# Side-chain replacements in a minibinder against a Catellatospora calcium-binding protein

Target sequence: MDIEISDRIRLRFDLFDADGNGVLEPEDFVAVADRIIQAVGAAPTDPKARALRAAHDQYWQSLRSASAAERVDLPAYAAIVSADGWFDQYGLAYAEALADICDRDDDGLISLTEFQPVMEAAGFAPGKVRALFASFDRDGSGSIDRGEWIAGIGEFYDPTVSDAVTGVLAGA

Starting binder, 72 residues: QPPPPSSRVSLASIFLAVLELLDDDEDLEAMIRIMRRAKAGKLSYEDALRRLARMYRRARRRRRRRRRRRRQ

A model of the two together, with the target as the first chain:
């Protein structure tokens, strides 16, 4: 089946499909959360670690309850995460949990040093992490604030922004 | 530097879309340089877009060829 699924949605799917078997299962979401928590060295009782695990569980439950299945493939994933209201209910909470665990000292700023281990644990190659950080660091200060992070992730997850970007790139 | 309202799409959003397709360190460093020059005002929005669009098209062709080879 050759469904037109955006490269952005495929990237999101691939980050969770840790064993590369083409389906998402609850273990994939547990594994991603655990890798991130381990990379930052957070204790199991750390409130941010608990929030990150909860956000990953709710993300999985959003897929499971909409699909009524214990295994979710890419077309099902794409349909669910593109639905109206999904980002406001699940995606935003996920982005907030990620920003919080990056910001280890709660100063509202995320350095590349804080950003890199989290994003590498999530599955990004080191060169991509540097490029991603550069895009979020809008004023070139060497740090991204929490608001810039949330806005960037919001744009990444918003299908209307993704469609507009693809149109601009195709027409250029 | 934000685009005028008629442009509608930020360079950062365009940058993210191209980044999703790149896996080669040389290309990634080239993208970082484009973004830095644009933020410094040394590269116009239109010139940055043109460079990013070329990288995007090239990367898409490479991904299509890799998917064909794996299915053979």
């Amino acid at each position: 089946m050759d469904i037109e699924i955006s490269d952005r949605i495929r990237l999101r799917f691939d980050l969770f499909d840790a064993d590369g078997n083409g389906v998402l299962e609850p273990e994939d979401f547990v594994a991603v959360a655990d890798r991130i928590i381990q990379a930052v060295g957070a204790a199991p009782t750390d409130p941010k670690a608990r929030a990150l695990r909860a956000a990953h569980d709710q993300y999985w439950q959003s897929l499971r309850s909409a699909s009524a299945a214990e295994r979710v493939d890419l077309p099902a994933y794409a349909a669910i995460v593109s639905a109206d209201g999904w980002f406001d209910q699940y995606g935003l909470a996920y982005a907030e949990a990620l920003a919080d665990i990056c910001d280890r000292d709660d100063d509202g700023l995320i350095s590349l040093t804080e950003f890199q281990p989290v994003m590498e644990a999530a599955g990004f190659a080191p060169g991509k992490v540097r490029a991603l950080f550069a895009s979020f660091d809008r004023d070139g200060s060497g740090s991204i604030d929490r608001g810039e992070w949330i806005a960037g992730i919001g744009e990444f997850y918003d299908p209307t922004v993704s469609d507009a970007v693809t149109g601009v790139l195709a027409g250029a | 530097q934000p685009p005028p309202p008629s442009s509608r799409v930020s360079l950062a959003s365009i940058f993210l879309a191209v980044l999703e397709l790149l896996d080669d360190d040389e290309d990634l460093e080239a993208m970082i340089r484009i973004m830095r020059r644009a933020k410094a005002g040394k590269l116009s929005y239109e010139d940055a877009l043109r460079r990013l669009a070329r990288m995007y098209r090239r990367a898409r062709r490479r991904r299509r060829r890799r998917r064909r080879r794996r299915r053979q």

The site was largely helical, spanning target residues D7–L11, G127–G140 and E155 to the C-terminus. It combined nonpolar side chains, such as target A131, L132 and L169, with basic ones, such as target R8, K128 and R130. All three binder helices touched it. Everything said here about structure and binding comes from computational prediction, not measurement.

Each mutant was made from, and compared with, the template, meaning the best design up to that point. Residues belong to the binder unless labelled as the target's.

## L19A

With L19A, the target was predicted to be held about equally tightly. In helix 1, L19 had rested against target K128, A131 and L132, with a backbone hydrogen bond to the lysine. Alanine only grazed this patch. New contacts, from L16 to target L132 and from I32 to target A134, may have compensated. The template was unchanged.

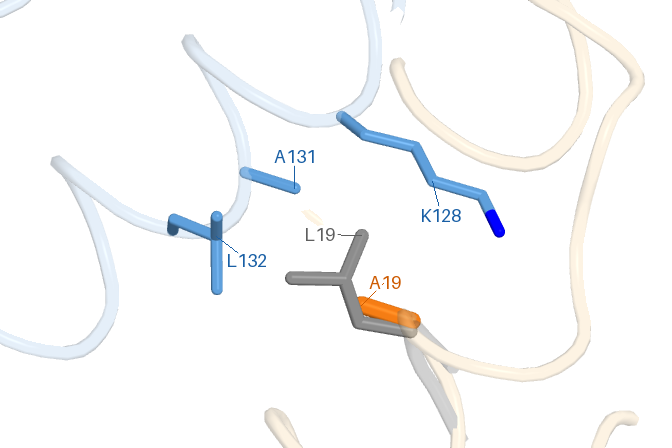
L19A, with the old side chain gray, the new one orange, and target K128, A131 and L132 blue. The close-ups each come from a single predicted structure, whose polar contacts are dashed; only those that persist from model to model count as bonds in the text.

## E29R and K39R

The E29R/K39R mutant was expected to bind about as well as the template. In helix 2, E29R removed a salt bridge to target R130, suggesting that the pairing was dispensable. R39 preserved lysine's hydrogen bonds to the backbone of target A134 and D137. Neither replacement was kept.

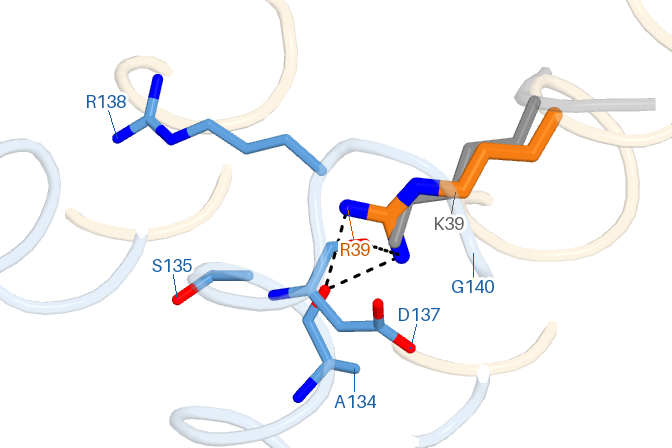
K39R beside target A134, D137 and R138.

## F15K

Predicted binding went down with F15K, which was discarded. The helix 1 phenylalanine had lain against target A131 and S135. The mutant could not be placed reliably, so its contacts were unknown, but exchanging a broad nonpolar ring for a charge was a plausible cost.

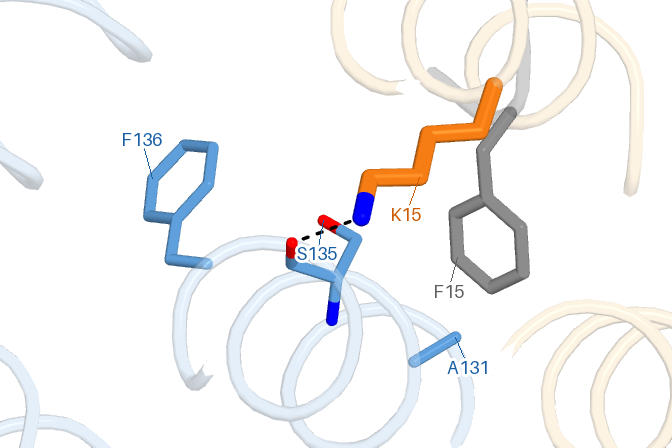
F15K with target A131, S135 and F136.

## R57Y

R57Y left the modelled hold on the target about the same. In helix 3, arginine's hydrogen bond to the backbone of target A172 gave way to one with target A170, and tyrosine also met target L169. V18 and A53 lost contacts, perhaps cancelling any gain. The template retained arginine.

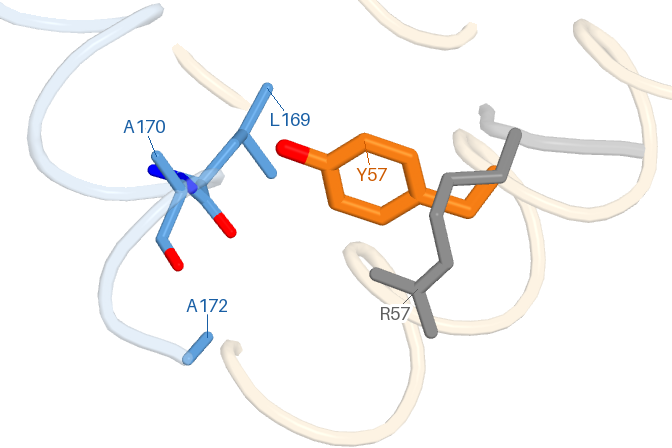
R57Y near target L169, A170 and A172.

## L19M

The L19M mutant was predicted to bind more tightly and became the template. Methionine stayed against target A131 and L132 but gave up leucine's contacts with target K128. I32 reached target A134, as it had in several neutral mutants. The flexible, unbranched side chain may have fitted better, though the contacts alone did not explain the gain.

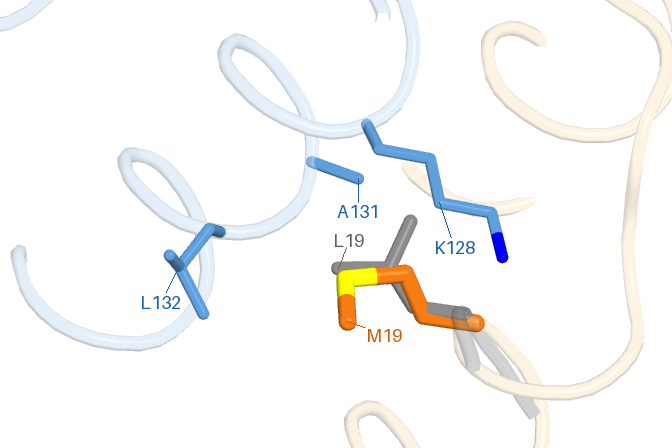
L19M beside target K128, A131 and L132.

## E20K and R63S

Computed binding fell with E20K and R63S, and both were dropped. E20, in helix 1, had formed a salt bridge with target R8 and a backbone hydrogen bond to target K128. Lysine lost both and leaned on target D7, while R63S in helix 3 removed only a glancing contact with that aspartate. A positive charge near the target's basic residues was a likely cost, but neither replacement was tested alone.

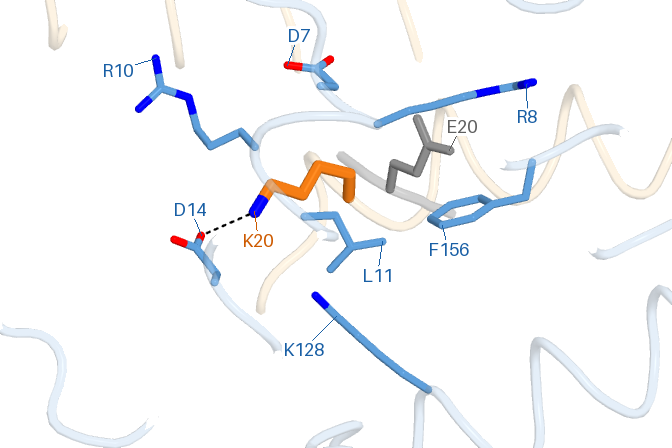
E20K among target D7, R8, L11 and K128.

## L16I

With L16I, the target was expected to be held about as firmly as before. Leucine in helix 1 had contacted target S135, and isoleucine added target L132 and F156. Touching more residues brought no evident advantage, and leucine stayed.

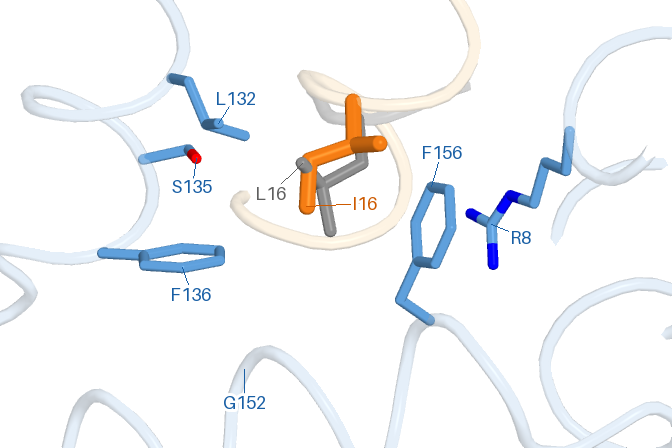
L16I with target L132, S135 and F156.

## L16S and M19L

The L16S/M19L mutant was predicted to bind less tightly than the template and was set aside. Serine only brushed target R8 and S135. L19 regained contact with target K128, while E20 lost its backbone hydrogen bond there. Undoing the favorable L19M probably contributed, so the cost of a small polar residue at 16 remained uncertain.

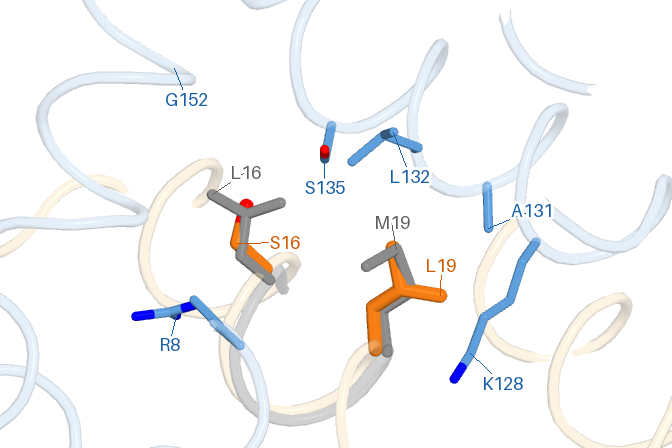
L16S and M19L near target R8, K128, A131, L132 and S135.

## L16M and L22D

Modelled binding declined with L16M and L22D, so neither was adopted. Position 16 shifted from target S135 to target L132 and F156. In the loop after helix 1, aspartate lost the backbone hydrogen bond that L22 had made to target K128, and I14 also parted from target L169. A disturbed loop was one possible cause, but the two effects could not be separated.

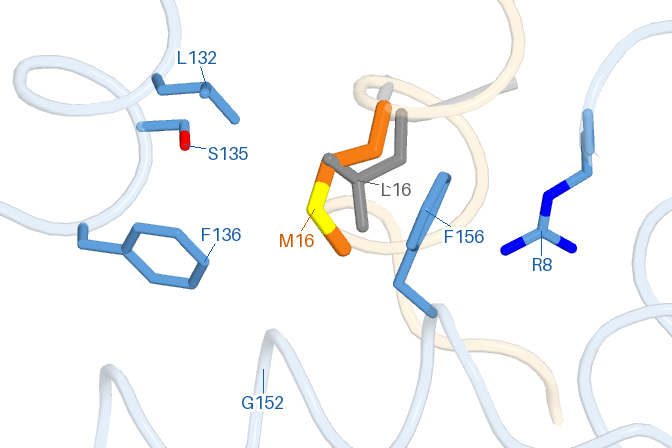
L16M beside target L132, S135 and F156.

## M19F and Y56M

With M19F and Y56M, the predicted grip on the target was about equal. Phenylalanine kept methionine's partners and added target F124, K128 and F156. In helix 3, M56 preserved tyrosine's contact with target L169, while R57 lost its hydrogen bond to target A172. There appeared to be room for a ring at 19, but the pair was not carried forward.

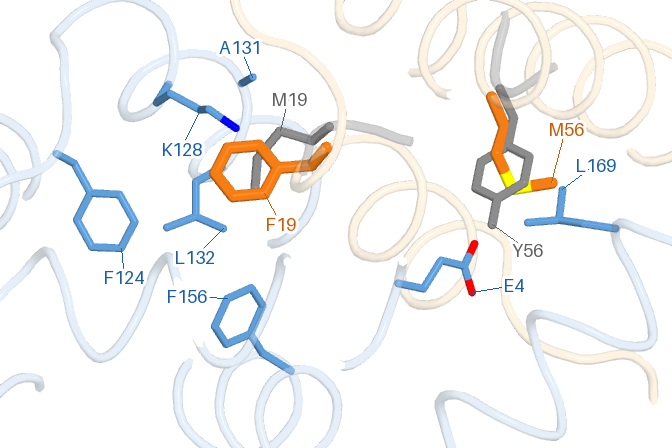
M19F and Y56M with target F124, K128, A131, L132, F156 and L169.

## E20I

The E20I mutant was expected to bind more tightly and became the template. Isoleucine gave up the salt bridge but nestled against target D7, R8, L11 and F156, keeping the backbone hydrogen bond to target K128. M19 lost contact with target A131. Covering nonpolar surface seemed to be worth more here than an ion pair, whose partners must shed water to meet.

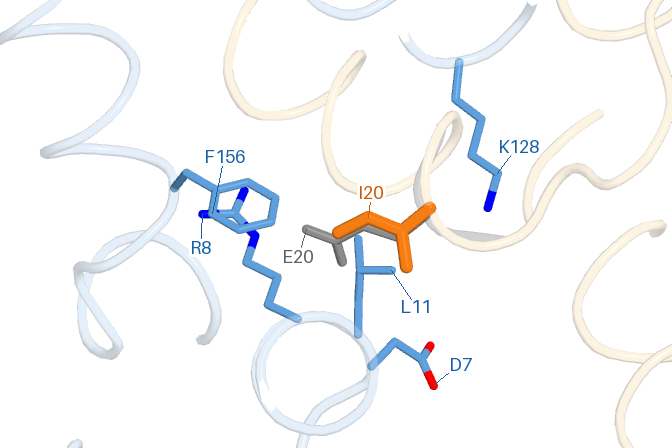
E20I among target D7, R8, L11, K128 and F156.

## S10R and D23E

Predicted binding rose with S10R and D23E, and both entered the template. In helix 1, S10 had hardly reached target E155, whereas R10 lay against target V168. Loop residue 23 lost a faint contact with target K128. Elsewhere, M19 settled against target A131 and L132, R57 met target L169, and V9 lost its contacts. The gain may have reflected this wider repacking and could not be assigned to either replacement.

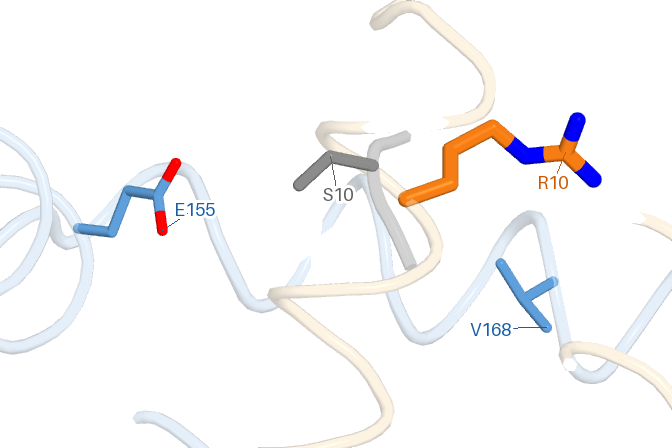
S10R near target E155 and V168.

## K39A

With K39A, the target was predicted to be held far more weakly, and lysine was retained. K39 had reached from helix 2 to hydrogen-bond with the backbone of target A134 and D137 while lying along target R138. Alanine kept only a trace of the last contact. Backbone carbonyls near a helix end suit a positive hydrogen-bond donor, which would explain why arginine had been tolerated and alanine was not.

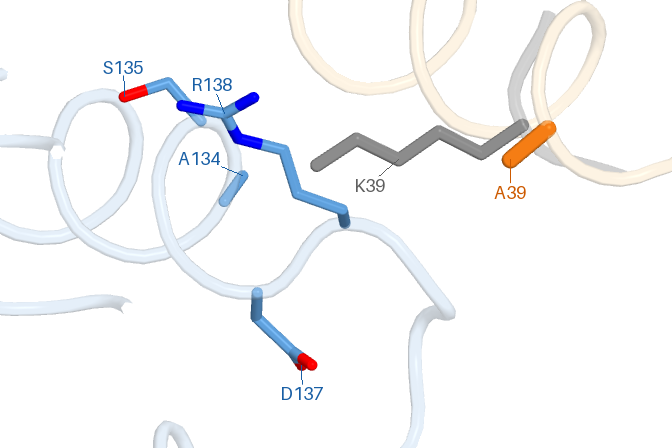
K39A beside target A134, S135, D137 and R138.

## R36E and L49F

The R36E/L49F mutant was computed to bind more tightly and became the template. In helix 2, R36 had lacked a stable partner, and glutamate just skimmed target A134. In helix 3, position 49 moved from target V168 to target L169. S13 and I14 gained contacts with target V165 and L169, respectively, while binder R10 and R57 lost theirs. Better nonpolar packing or less positive charge near the basic site could each have helped.

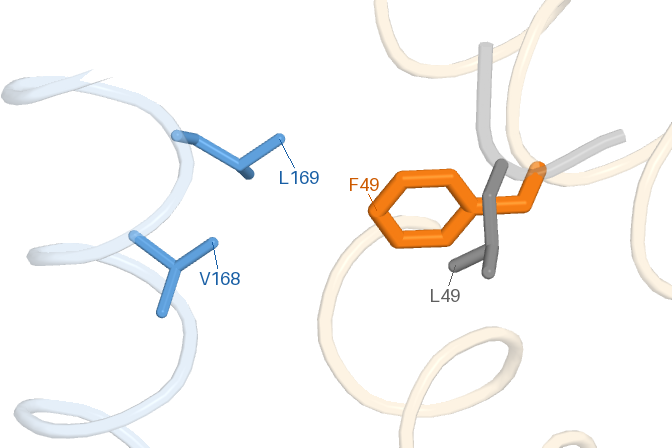
L49F with target V168 and L169.

## L16I on the later template

Expected binding stayed put with L16I, which was not kept. Leucine by now lay against target R8 and F156, and isoleucine did the same. The position again seemed indifferent to where the side chain branched.

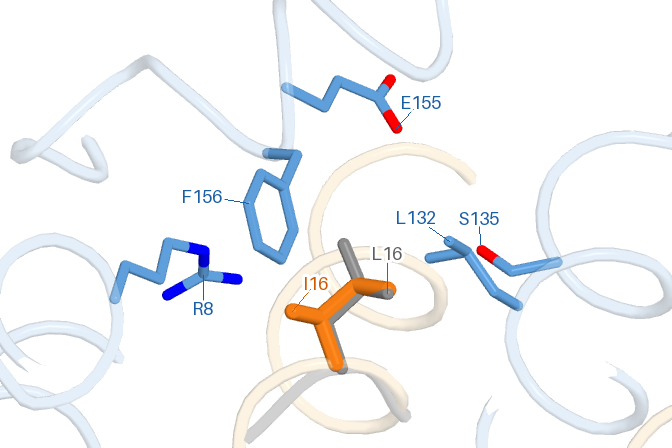
L16I near target R8, S135 and F156.

## F15H and L16I

With F15H and L16I, the modelled hold on the target weakened, and the template stood. Histidine still touched target A131 and formed a hydrogen bond to target S135, which I16 added to leucine's contacts. R63 also came near target R10, a like charge. Since L16I alone had been neutral, F15H was the likely cause, suggesting that a hydrogen bond did not make up for the larger nonpolar ring.

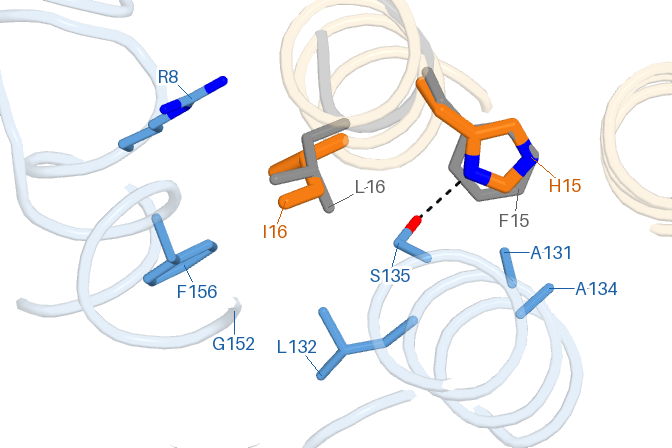
F15H and L16I with target R8, A131, S135 and F156.

## R10S and M31T

The R10S/M31T mutant was predicted to bind less tightly and was discarded. Binder R10 had only grazed target V165, and serine formed a hydrogen bond to target E155. P3 and V9 gained contacts, but S13 left target V165 and M19 lost a backbone hydrogen bond to target K128. Position 31, in helix 2, had no lasting target contact in either form. Threonine may have unsettled that helix, but the contacts did not single out a cause.

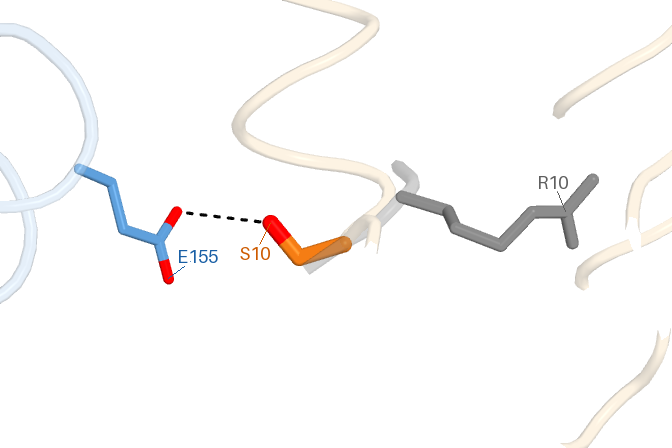
R10S beside target E155.

## Q1P and L16I

Computed binding held about level with Q1P and L16I. Neither residue at the N-terminus engaged the target steadily, and isoleucine matched leucine's contacts with target R8 and F156. Neither replacement was adopted.

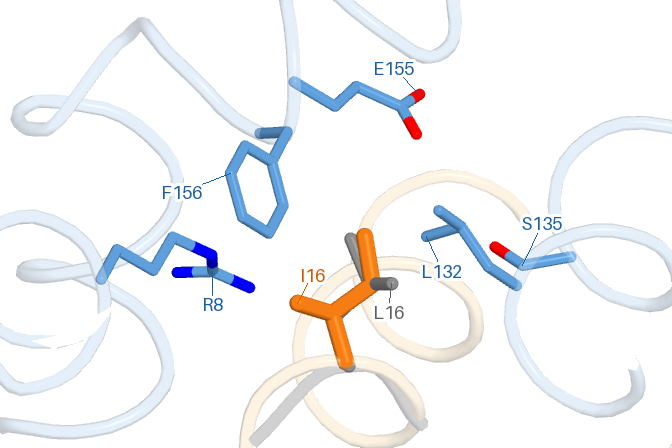
L16I among target R8, L132, S135 and F156.

## The resulting design

The best design carried S10R, L19M, E20I, D23E, R36E and L49F. It was predicted to bind far better than the starting binder, with a confidently modelled interface.

Final sequence: QPPPPSSRVRLASIFLAVMILLEDDEDLEAMIRIMERAKAGKLSYEDAFRRLARMYRRARRRRRRRRRRRRQ

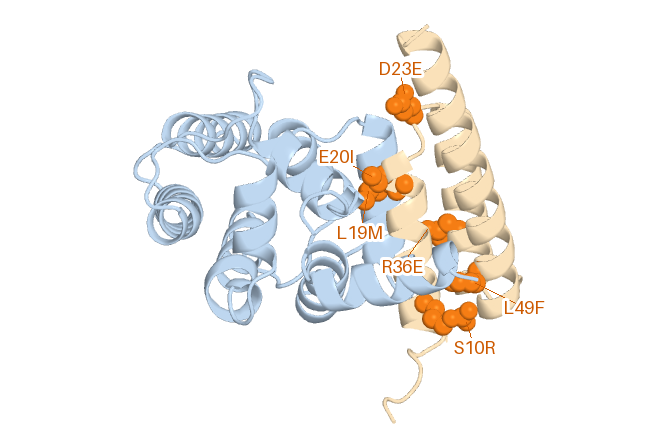
The final complex, with the target pale blue, the binder pale orange and side chains that differ from the start as orange spheres.

## What the target wanted

The predictions favored a long, positive hydrogen-bond donor at binder position 39, facing the backbone of target A134 and D137. Along helix 1 they favored a nonpolar face: phenylalanine at 15 against target A131 and S135, leucine or isoleucine at 16, methionine at 19 against target A131 and L132, and isoleucine at 20 beside target R8 and L11. I14, F49 and Y56 covered target L169, although F49 was favored only in combination with E36, as binder R10 was with E23.

The predictions argued most strongly against shortening K39 to alanine, and also against lysine or histidine at 15. Serine at 16, lysine at 20, aspartate at 22 and threonine at 31 warranted caution, though each appeared only in a double mutant. Extra contacts or salt bridges were not, by themselves, a dependable guide to tighter predicted binding.